Side-chain preferences of a nanobody against a plasmid stabilization protein

The binding site on this plasmid stabilization protein posed a mixed chemical problem. An exposed strand offered backbone groups for hydrogen bonding, while the neighbouring helices set aliphatic side chains beside positively charged ones, so a binder had to cover nonpolar surface without stranding polar groups. All structures and binding effects described here were computed rather than measured.

Target sequence: MSLTYQLTLNRDAIKFVAKQERAVQERIRKSLLGLTVRPPVGDIRPMKGYDKRFRLRVGSYRILFEINHQEQVIYILAIDNRGDIY

Starting nanobody: EVQLLESGGGEVQPGGSLRLSCAASGFTVGSSTMSWYRQAPGKQREWVSTIFSSGETRYAESVKGRFTISRDNAKNTLYLQMSSLRAEDTAVYYCAKAVWYLDSDTGYLTLSFYWGQGTLVTVKP

Modelled complex:
Amino acid sequence: MSLTYQLTLNRDAIKFVAKQERAVQERIRKSLLGLTVRPPVGDIRPMKGYDKRFRLRVGSYRILFEINHQEQVIYILAIDNRGDIY
Amino acid sequence: EVQLLESGGGEVQPGGSLRLSCAASGFTVGSSTMSWYRQAPGKQREWVSTIFSSGETRYAESVKGRFTISRDNAKNTLYLQMSSLRAEDTAVYYCAKAVWYLDSDTGYLTLSFYWGQGTLVTVKP
């Protein structure tokens, strides 16, 4: 059996997505699917100072995630709008 | 019960074409996010293409312009039309259904997949 990564959103990420317009929710869900494929799809950048933490950019939104290769799980830690940072 | 059954694999010469089918039961293909993946011997399973419930399609860079994902909602069947096949396309091809599961204990939302058994495509050297 081939192994495929699971992807989970914590409660804060779920709340953020739930507040968005339906079109934005769908755009985020499509982009999150891209993280589960190999090779991964999207504008992905490593987070300085962290092993296995990354950011995915989706338009003005940023998705902070962590990869656990042993468990083959991607943890969505936070989702925000780039203009909302500071 | 979700079931996915791939067919249409076989041997083909380089430059040839094949059409893969994935017959689905237990859910509606037209309202689901459906994907094709492939796995070559000794390699990890790799994404090939996705069709979203909206009908929007996406493709891995390695197959763009050569493969076309489609569906027939009346037959509840997903397709992959492959053309201009190359030796590196040799793999077992899998149909996949994305599923979102809410874990009531943690409150976490998980994206996972149901998988078919696969169909072998061999492109002769």
């Amino acid at each position: 059996m081939s192994l495929t990564y699971q992807l989970t959103l914590n409660r804060d990420a779920i709340k953020f997505v739930a507040k968005q317009e339906r079109a934005v929710q769908e755009r985020i869900r499509k982009s999150l699917l891209g993280l589960t494929v190999r090779p991964p799809v999207g504008d992905i950048r490593p987070m300085k100072g962290y092993d296995k933490r990354f950011r995915l950019r989706v338009g003005s939104y940023r998705i902070l995630f962590e990869i656990n290769h042993q468990e083959q799980v991607i943890y969505i830690l936070a989702i925000d709008n780039r203009g909302d940072i500071y | 019960e979700v079931q996915l059954l791939e067919s249409g694999g076989g041997e083909v010469q380089p430059g040839g074409s094949l059409r893969l089918s994935c017959a689905a039961s237990g859910f509606t293909v037209g309202s689901s996010t459906m994907s094709w993946y492939r796995q070559a011997p000794g390699k990890q399973r790799e994404w090939v293409s996705t069709i979203f419930s909206s009908g929007e399609t996406r493709y891995a860079e390695s197959v763009k312009g050569r493969f076309t994902i489609s569906r027939d909602n009346a037959k509840n069947t997903l397709y992959l039309q492959m053309s201009s096949l190359r030796a590196e396309d040799t793999a077992v091809y899998y149909c996949a259904k994305a599923v979102w599961y809410l874990d009531s204990d943690t409150g976490y939302l998980t994206l996972s997949f149901y998988w078919g058994q696969g169909t072998l495509v061999t492109v002769k050297p």

Residues were numbered sequentially along each chain, not by an antibody scheme. In the starting model, the binder's CDR3 loop ran along the target strand from Gln6 to Leu9, and CDR2 faced the target helix bearing Lys30 and Leu33. Each variant carried one mutation and was compared with the baseline, the best design up to that point.

Tyrosine in place of Arg58, in the binder's CDR2, was predicted to cause a loss of binding. The arginine had only grazed target Lys30 and Ser31. The mutation exchanged a flexible cation for a rigid aromatic ring, but the variant could not be placed reliably on the target, which left the cause unresolved.

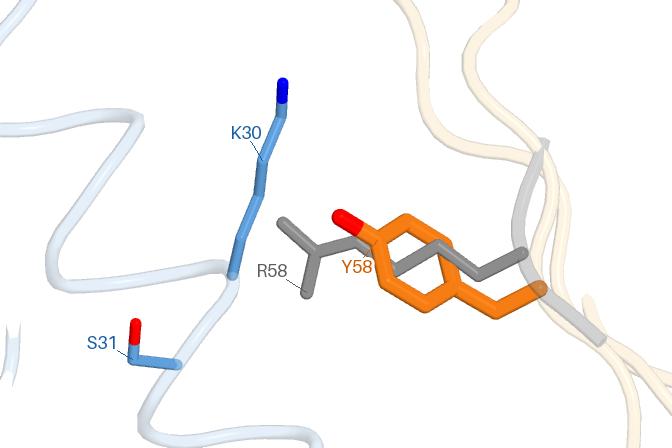
Tyrosine (orange) in place of binder Arg58 (gray), with target Lys30 and Ser31 in blue. Each close-up shows one of several predicted models, with close polar atoms joined by dashes; a bond that most other predictions lack is treated as absent in the text.

The binder bearing tyrosine in place of Ser112 was expected to hold the target less well than the baseline. This CDR3 serine made marginal contact with Gln6 on the target strand. A large ring may have been hard to fit beside the paired strands, although there was no dependable model of the complex to confirm this.

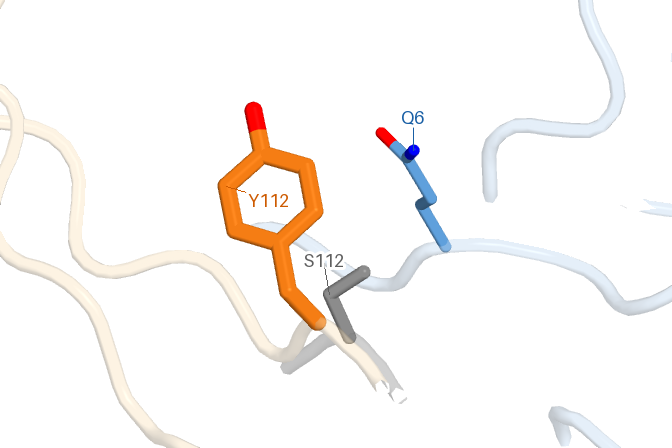
Tyrosine in place of binder Ser112, with target Gln6.

With glycine in place of binder Arg58, the modelled interface was plausibly less stable. The arginine's slight contact with target Lys30 and Ser31 did not explain this, and the variant's bound arrangement was uncertain. Since both a large and a minimal replacement fared worse, arginine may have helped to maintain the local structure of the binder.

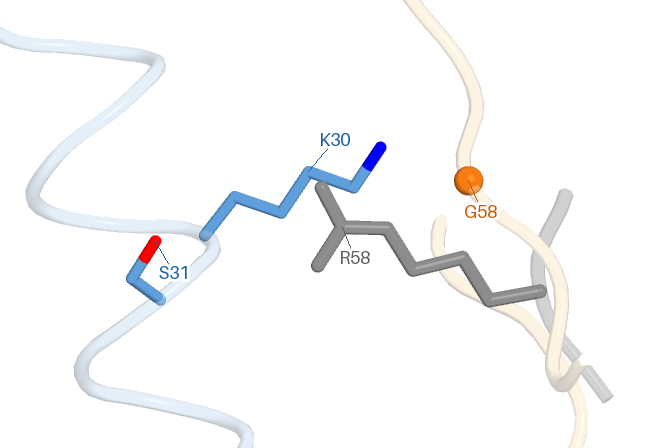
Glycine in place of binder Arg58, with target Lys30 and Ser31.

Computed binding moved downward with isoleucine in place of Thr50 in CDR2. The threonine had rested against Leu33 on the target helix. Isoleucine would ordinarily suit a leucine partner, so its extra bulk or the missing hydroxyl may have been at fault, but no trustworthy structure emerged to distinguish the two.

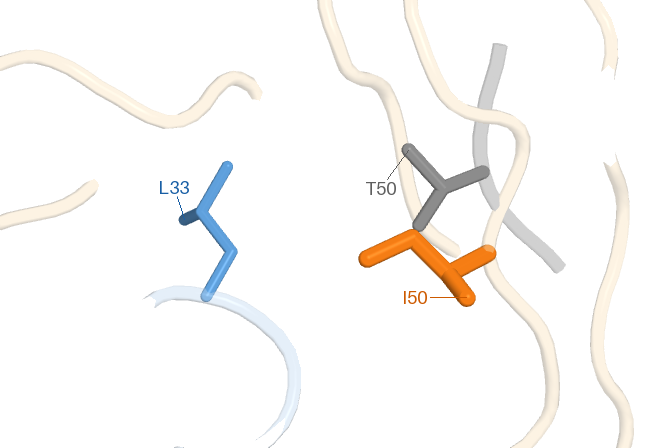
Isoleucine in place of binder Thr50, with target Leu33.

When the binder took on methionine in place of Phe52, the predicted result was weaker binding. The CDR2 phenylalanine had lain against target Lys30 and Leu33, whereas the methionine variant had no well-defined position on the target. A flat, rigid ring probably covered the leucine and the hydrocarbon part of the lysine better than a flexible chain could. The starting design remained the baseline.

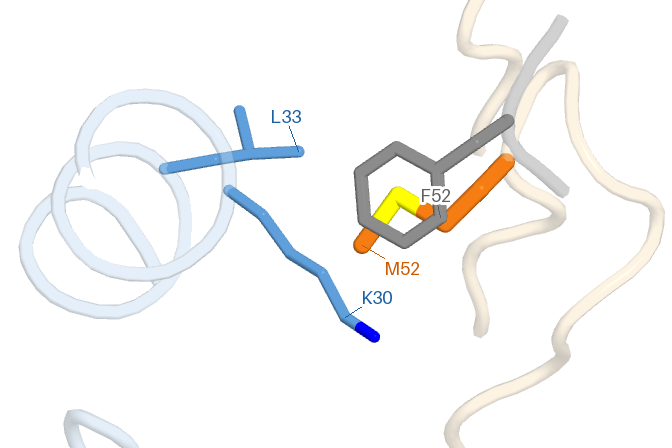
Methionine in place of binder Phe52, with target Lys30 and Leu33.

The binder bearing isoleucine in place of Thr110 was predicted to stick to the target better than the baseline. In CDR3, the threonine had contacted target Gln6 and Thr8. Isoleucine kept only the Gln6 contact, and binder Glu56 stopped packing against target Lys30, so the contacts did not account for the gain. Isoleucine favors strand geometry and may have steadied this segment while presenting more nonpolar surface to the glutamine. The mutation was carried forward.

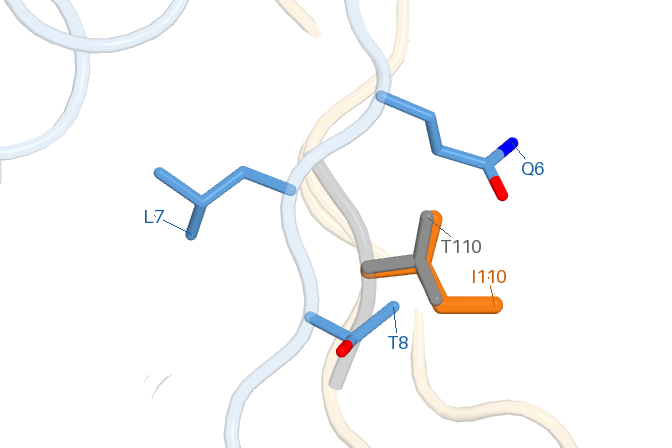
Isoleucine in place of binder Thr110, with target Gln6, Leu7 and Thr8.

The interface with tryptophan in place of binder Tyr101 was, by computation, plausibly less stable than that of the new baseline. Both rings at this CDR3 position only brushed target Gln6, so the larger one covered little more of the target. Binder Tyr108 gained a contact with target Thr8, which left the decline unexplained. Tyr101 was retained.

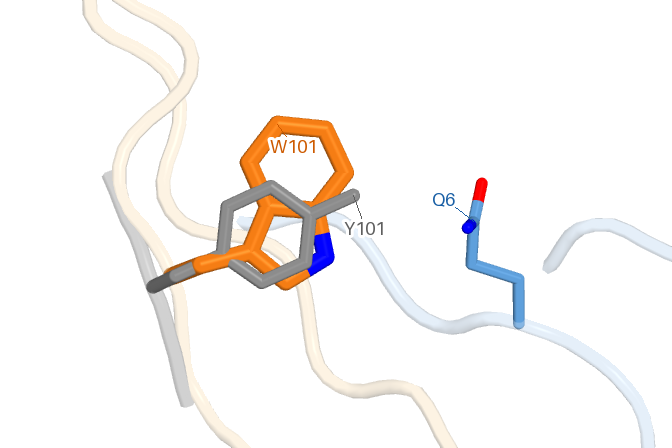
Tryptophan in place of binder Tyr101, with target Gln6.

According to the model, binding moved upward with arginine in place of Leu102 in CDR3. The leucine had scarcely reached Ile14 on a target helix, whereas arginine packed against it. No salt bridge appeared, which suggested that the benefit came from reach: arginine can lay its hydrocarbon stem on a nonpolar residue while its charged tip stays in water. This mutation joined Ile110 in the baseline.

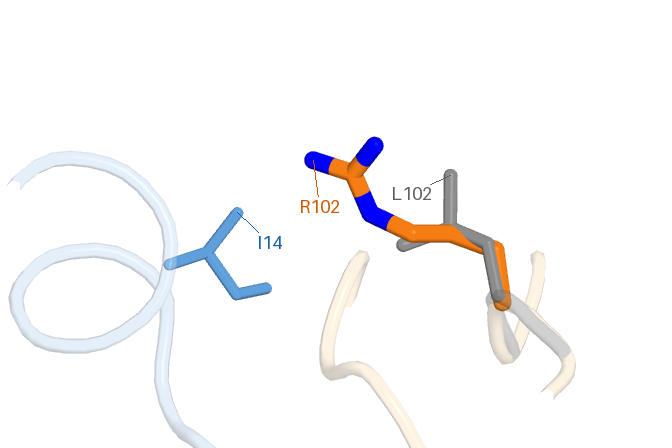
Arginine in place of binder Leu102, with target Ile14.

Giving the binder leucine in place of Trp100 led to a large predicted loss of binding. This CDR3 tryptophan had spanned Leu7 and Leu9 on the target strand and Arg29 and Leu32 on the target helix. No reliable complex was obtained with leucine. Hydrophobic character alone was apparently insufficient, and the broad indole ring was probably needed to fill the space between strand and helix.

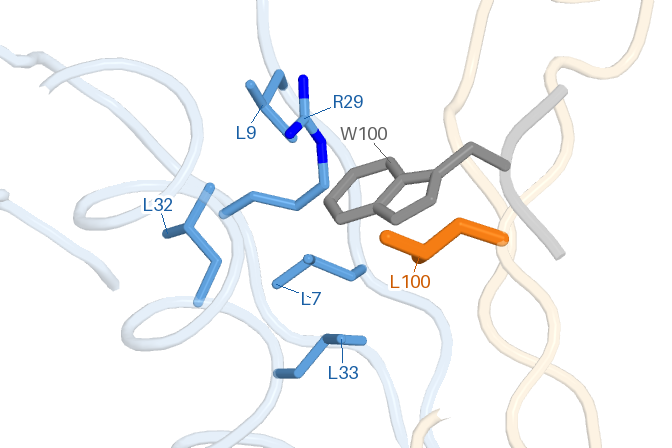
Leucine in place of binder Trp100, with target Leu7, Leu9, Arg29, Leu32 and Leu33.

The binder with aspartate in place of Ser54 was expected to grip the target better than the baseline. The CDR2 serine had made only glancing contact with target Lys30, whereas aspartate formed a salt bridge with it. That lysine also paired with binder Glu56, and the added negative charge beside it was the likely source of the gain. Asp54 was kept along with Arg102 and Ile110.

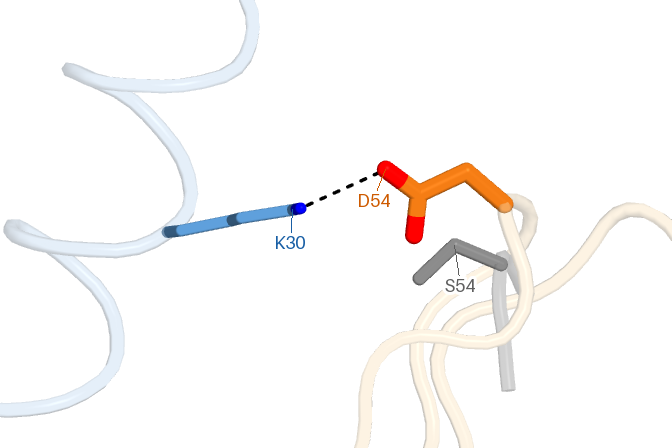
Aspartate in place of binder Ser54, with target Lys30.

With alanine in place of binder Thr106, the predicted interface was plausibly far less stable. This CDR3 threonine had been linked to target Arg11 by a backbone hydrogen bond, and alanine left only a faint contact. The threonine's hydroxyl or branched shape may have supported the loop geometry that the bond required. The mutation was dropped.

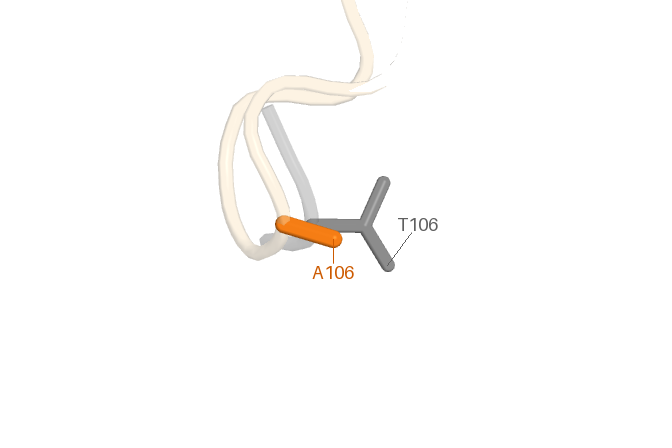
Alanine in place of binder Thr106, with no target residue near enough to be drawn.

Modelled binding moved neither clearly up nor down with threonine in place of Phe113 in CDR3. In the baseline, the ring lay against target Thr4, Leu33 and Thr36. Threonine gave up this packing but hydrogen-bonded to target Thr4, against which the binder's framework Tyr37 now also settled. The new interactions may have offset those lost, and the baseline kept Phe113.

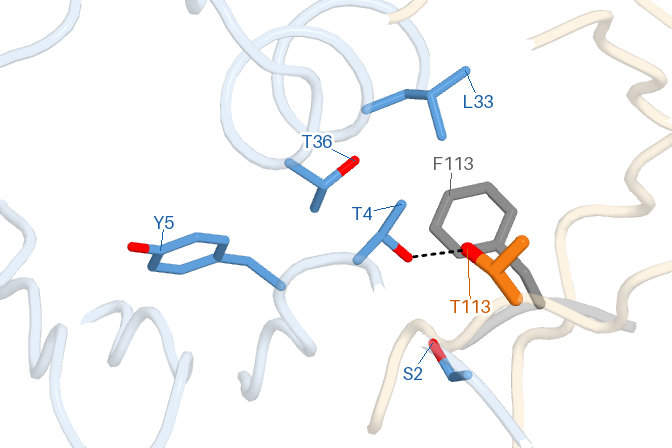
Threonine in place of binder Phe113, with target Ser2, Thr4, Tyr5, Leu33 and Thr36.

Proline in place of binder Gly107 was predicted to result in a severe loss of binding. The CDR3 glycine had sat loosely beside target Arg11 and Ile14, and proline merely skimmed these as well as target Leu9 and Asn10. Binder Ile110 gained contact with target Thr8, but the backbone hydrogen bond between binder Thr106 and target Arg11 disappeared. Proline's constrained backbone probably distorted a turn that glycine allowed. As with alanine at position 106, loss of this bond accompanied a large decline.

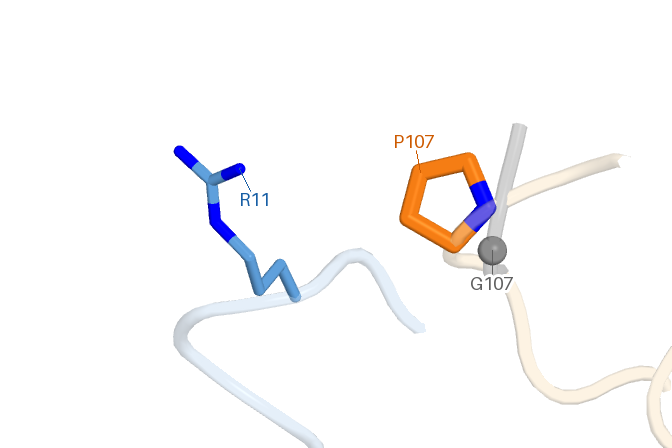
Proline in place of binder Gly107, with target Arg11.

The binder bearing tyrosine in place of Phe113 was computed to hold the target about as well as the baseline. Tyrosine stayed against target Thr4 and Thr36 and added a hydrogen bond to the latter, but neither it nor binder Phe52 remained packed against target Leu33. A polar gain seemed to balance a nonpolar loss, and the mutation was not adopted.

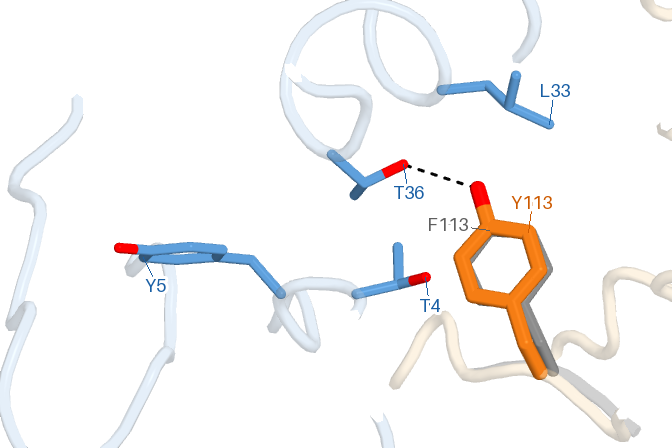
Tyrosine in place of binder Phe113, with target Thr4, Tyr5, Leu33 and Thr36.

With serine in place of binder Phe113, the modelled interface was plausibly as stable as before. Of the ring's contacts with target Thr4, Leu33 and Thr36, only a light touch on Thr4 survived, while the binder's framework Trp47 gained a main-chain hydrogen bond with target Arg38. Together with the threonine and tyrosine variants, this suggested that the ring was dispensable, perhaps because the interface could adjust around its replacements. The baseline was unchanged.

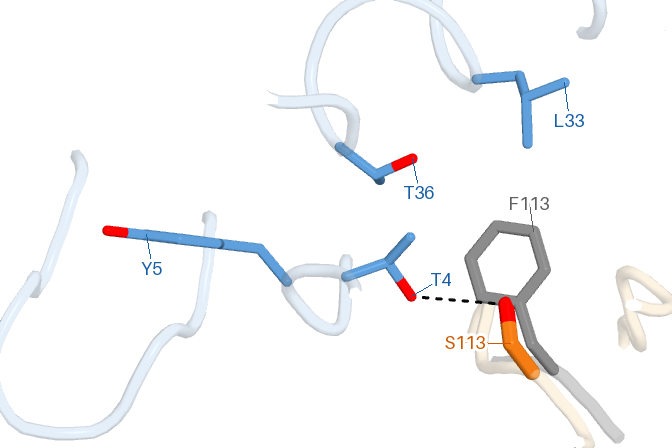
Serine in place of binder Phe113, with target Thr4, Tyr5, Leu33 and Thr36.

Per the model, binding stayed about level with valine in place of Thr33 in the binder's CDR1. The two side chains are similar in shape, and each lay at the limit of contact with target Leu33. Exchanging a hydroxyl for a methyl group presumably buried little extra surface, and the threonine was retained.

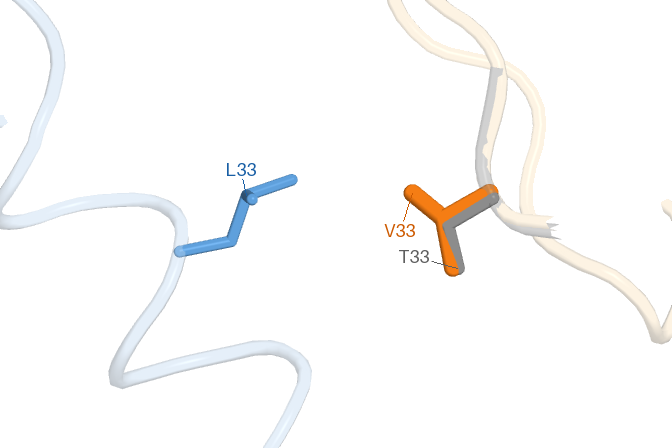
Valine in place of binder Thr33, with target Leu33.

The best design overall carried aspartate in place of Ser54, arginine in place of Leu102 and isoleucine in place of Thr110. It was predicted to bind far better than the starting nanobody, and its interface was modelled with moderate confidence.

Final nanobody: EVQLLESGGGEVQPGGSLRLSCAASGFTVGSSTMSWYRQAPGKQREWVSTIFSDGETRYAESVKGRFTISRDNAKNTLYLQMSSLRAEDTAVYYCAKAVWYRDSDTGYLILSFYWGQGTLVTVKP

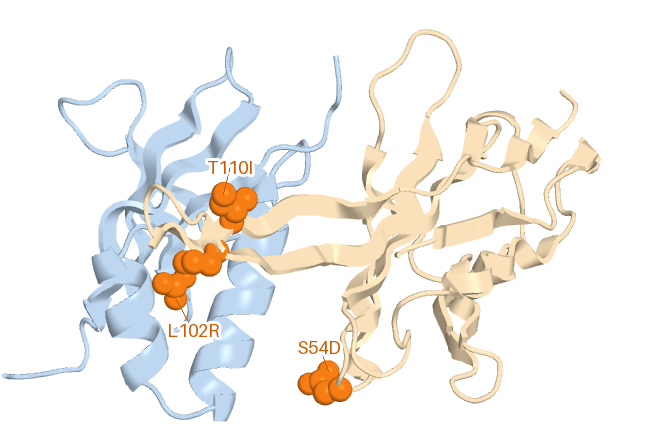
The whole final complex, with the target in pale blue, the binder in pale orange and the side chains that differ from the start as orange spheres.

Taken together, the predictions favored a binder whose CDR3 paired with the target strand, through main-chain hydrogen bonds from binder Leu109 and Leu111 to target Leu9 and Leu7, respectively. Within CDR3, they favored tryptophan at position 100 to bridge strand and helix, and threonine and glycine at 106 and 107, which appeared to preserve the hydrogen bond to target Arg11. A long arginine at 102 suited target Ile14, and a branched, nonpolar isoleucine suited position 110. In CDR2, the preferred arrangement was phenylalanine at 52 over target Lys30 and Leu33, with acidic side chains at 54 and 56 pairing with the lysine. Binder framework residues Tyr37, Arg45, Trp47 and Trp115 covered the target loop residues Leu3, Thr4 and Val37, although their contributions were not tested.

The predictions weighed most heavily against shrinking binder Trp100 or disturbing the turn at Thr106 and Gly107. They also disfavored methionine at binder position 52, either replacement of Arg58, and the bulkier side chains tried at 50, 101 and 112. Binder position 113 accepted aromatic and small polar residues alike, and position 33 accepted valine, with no clear change in expected binding.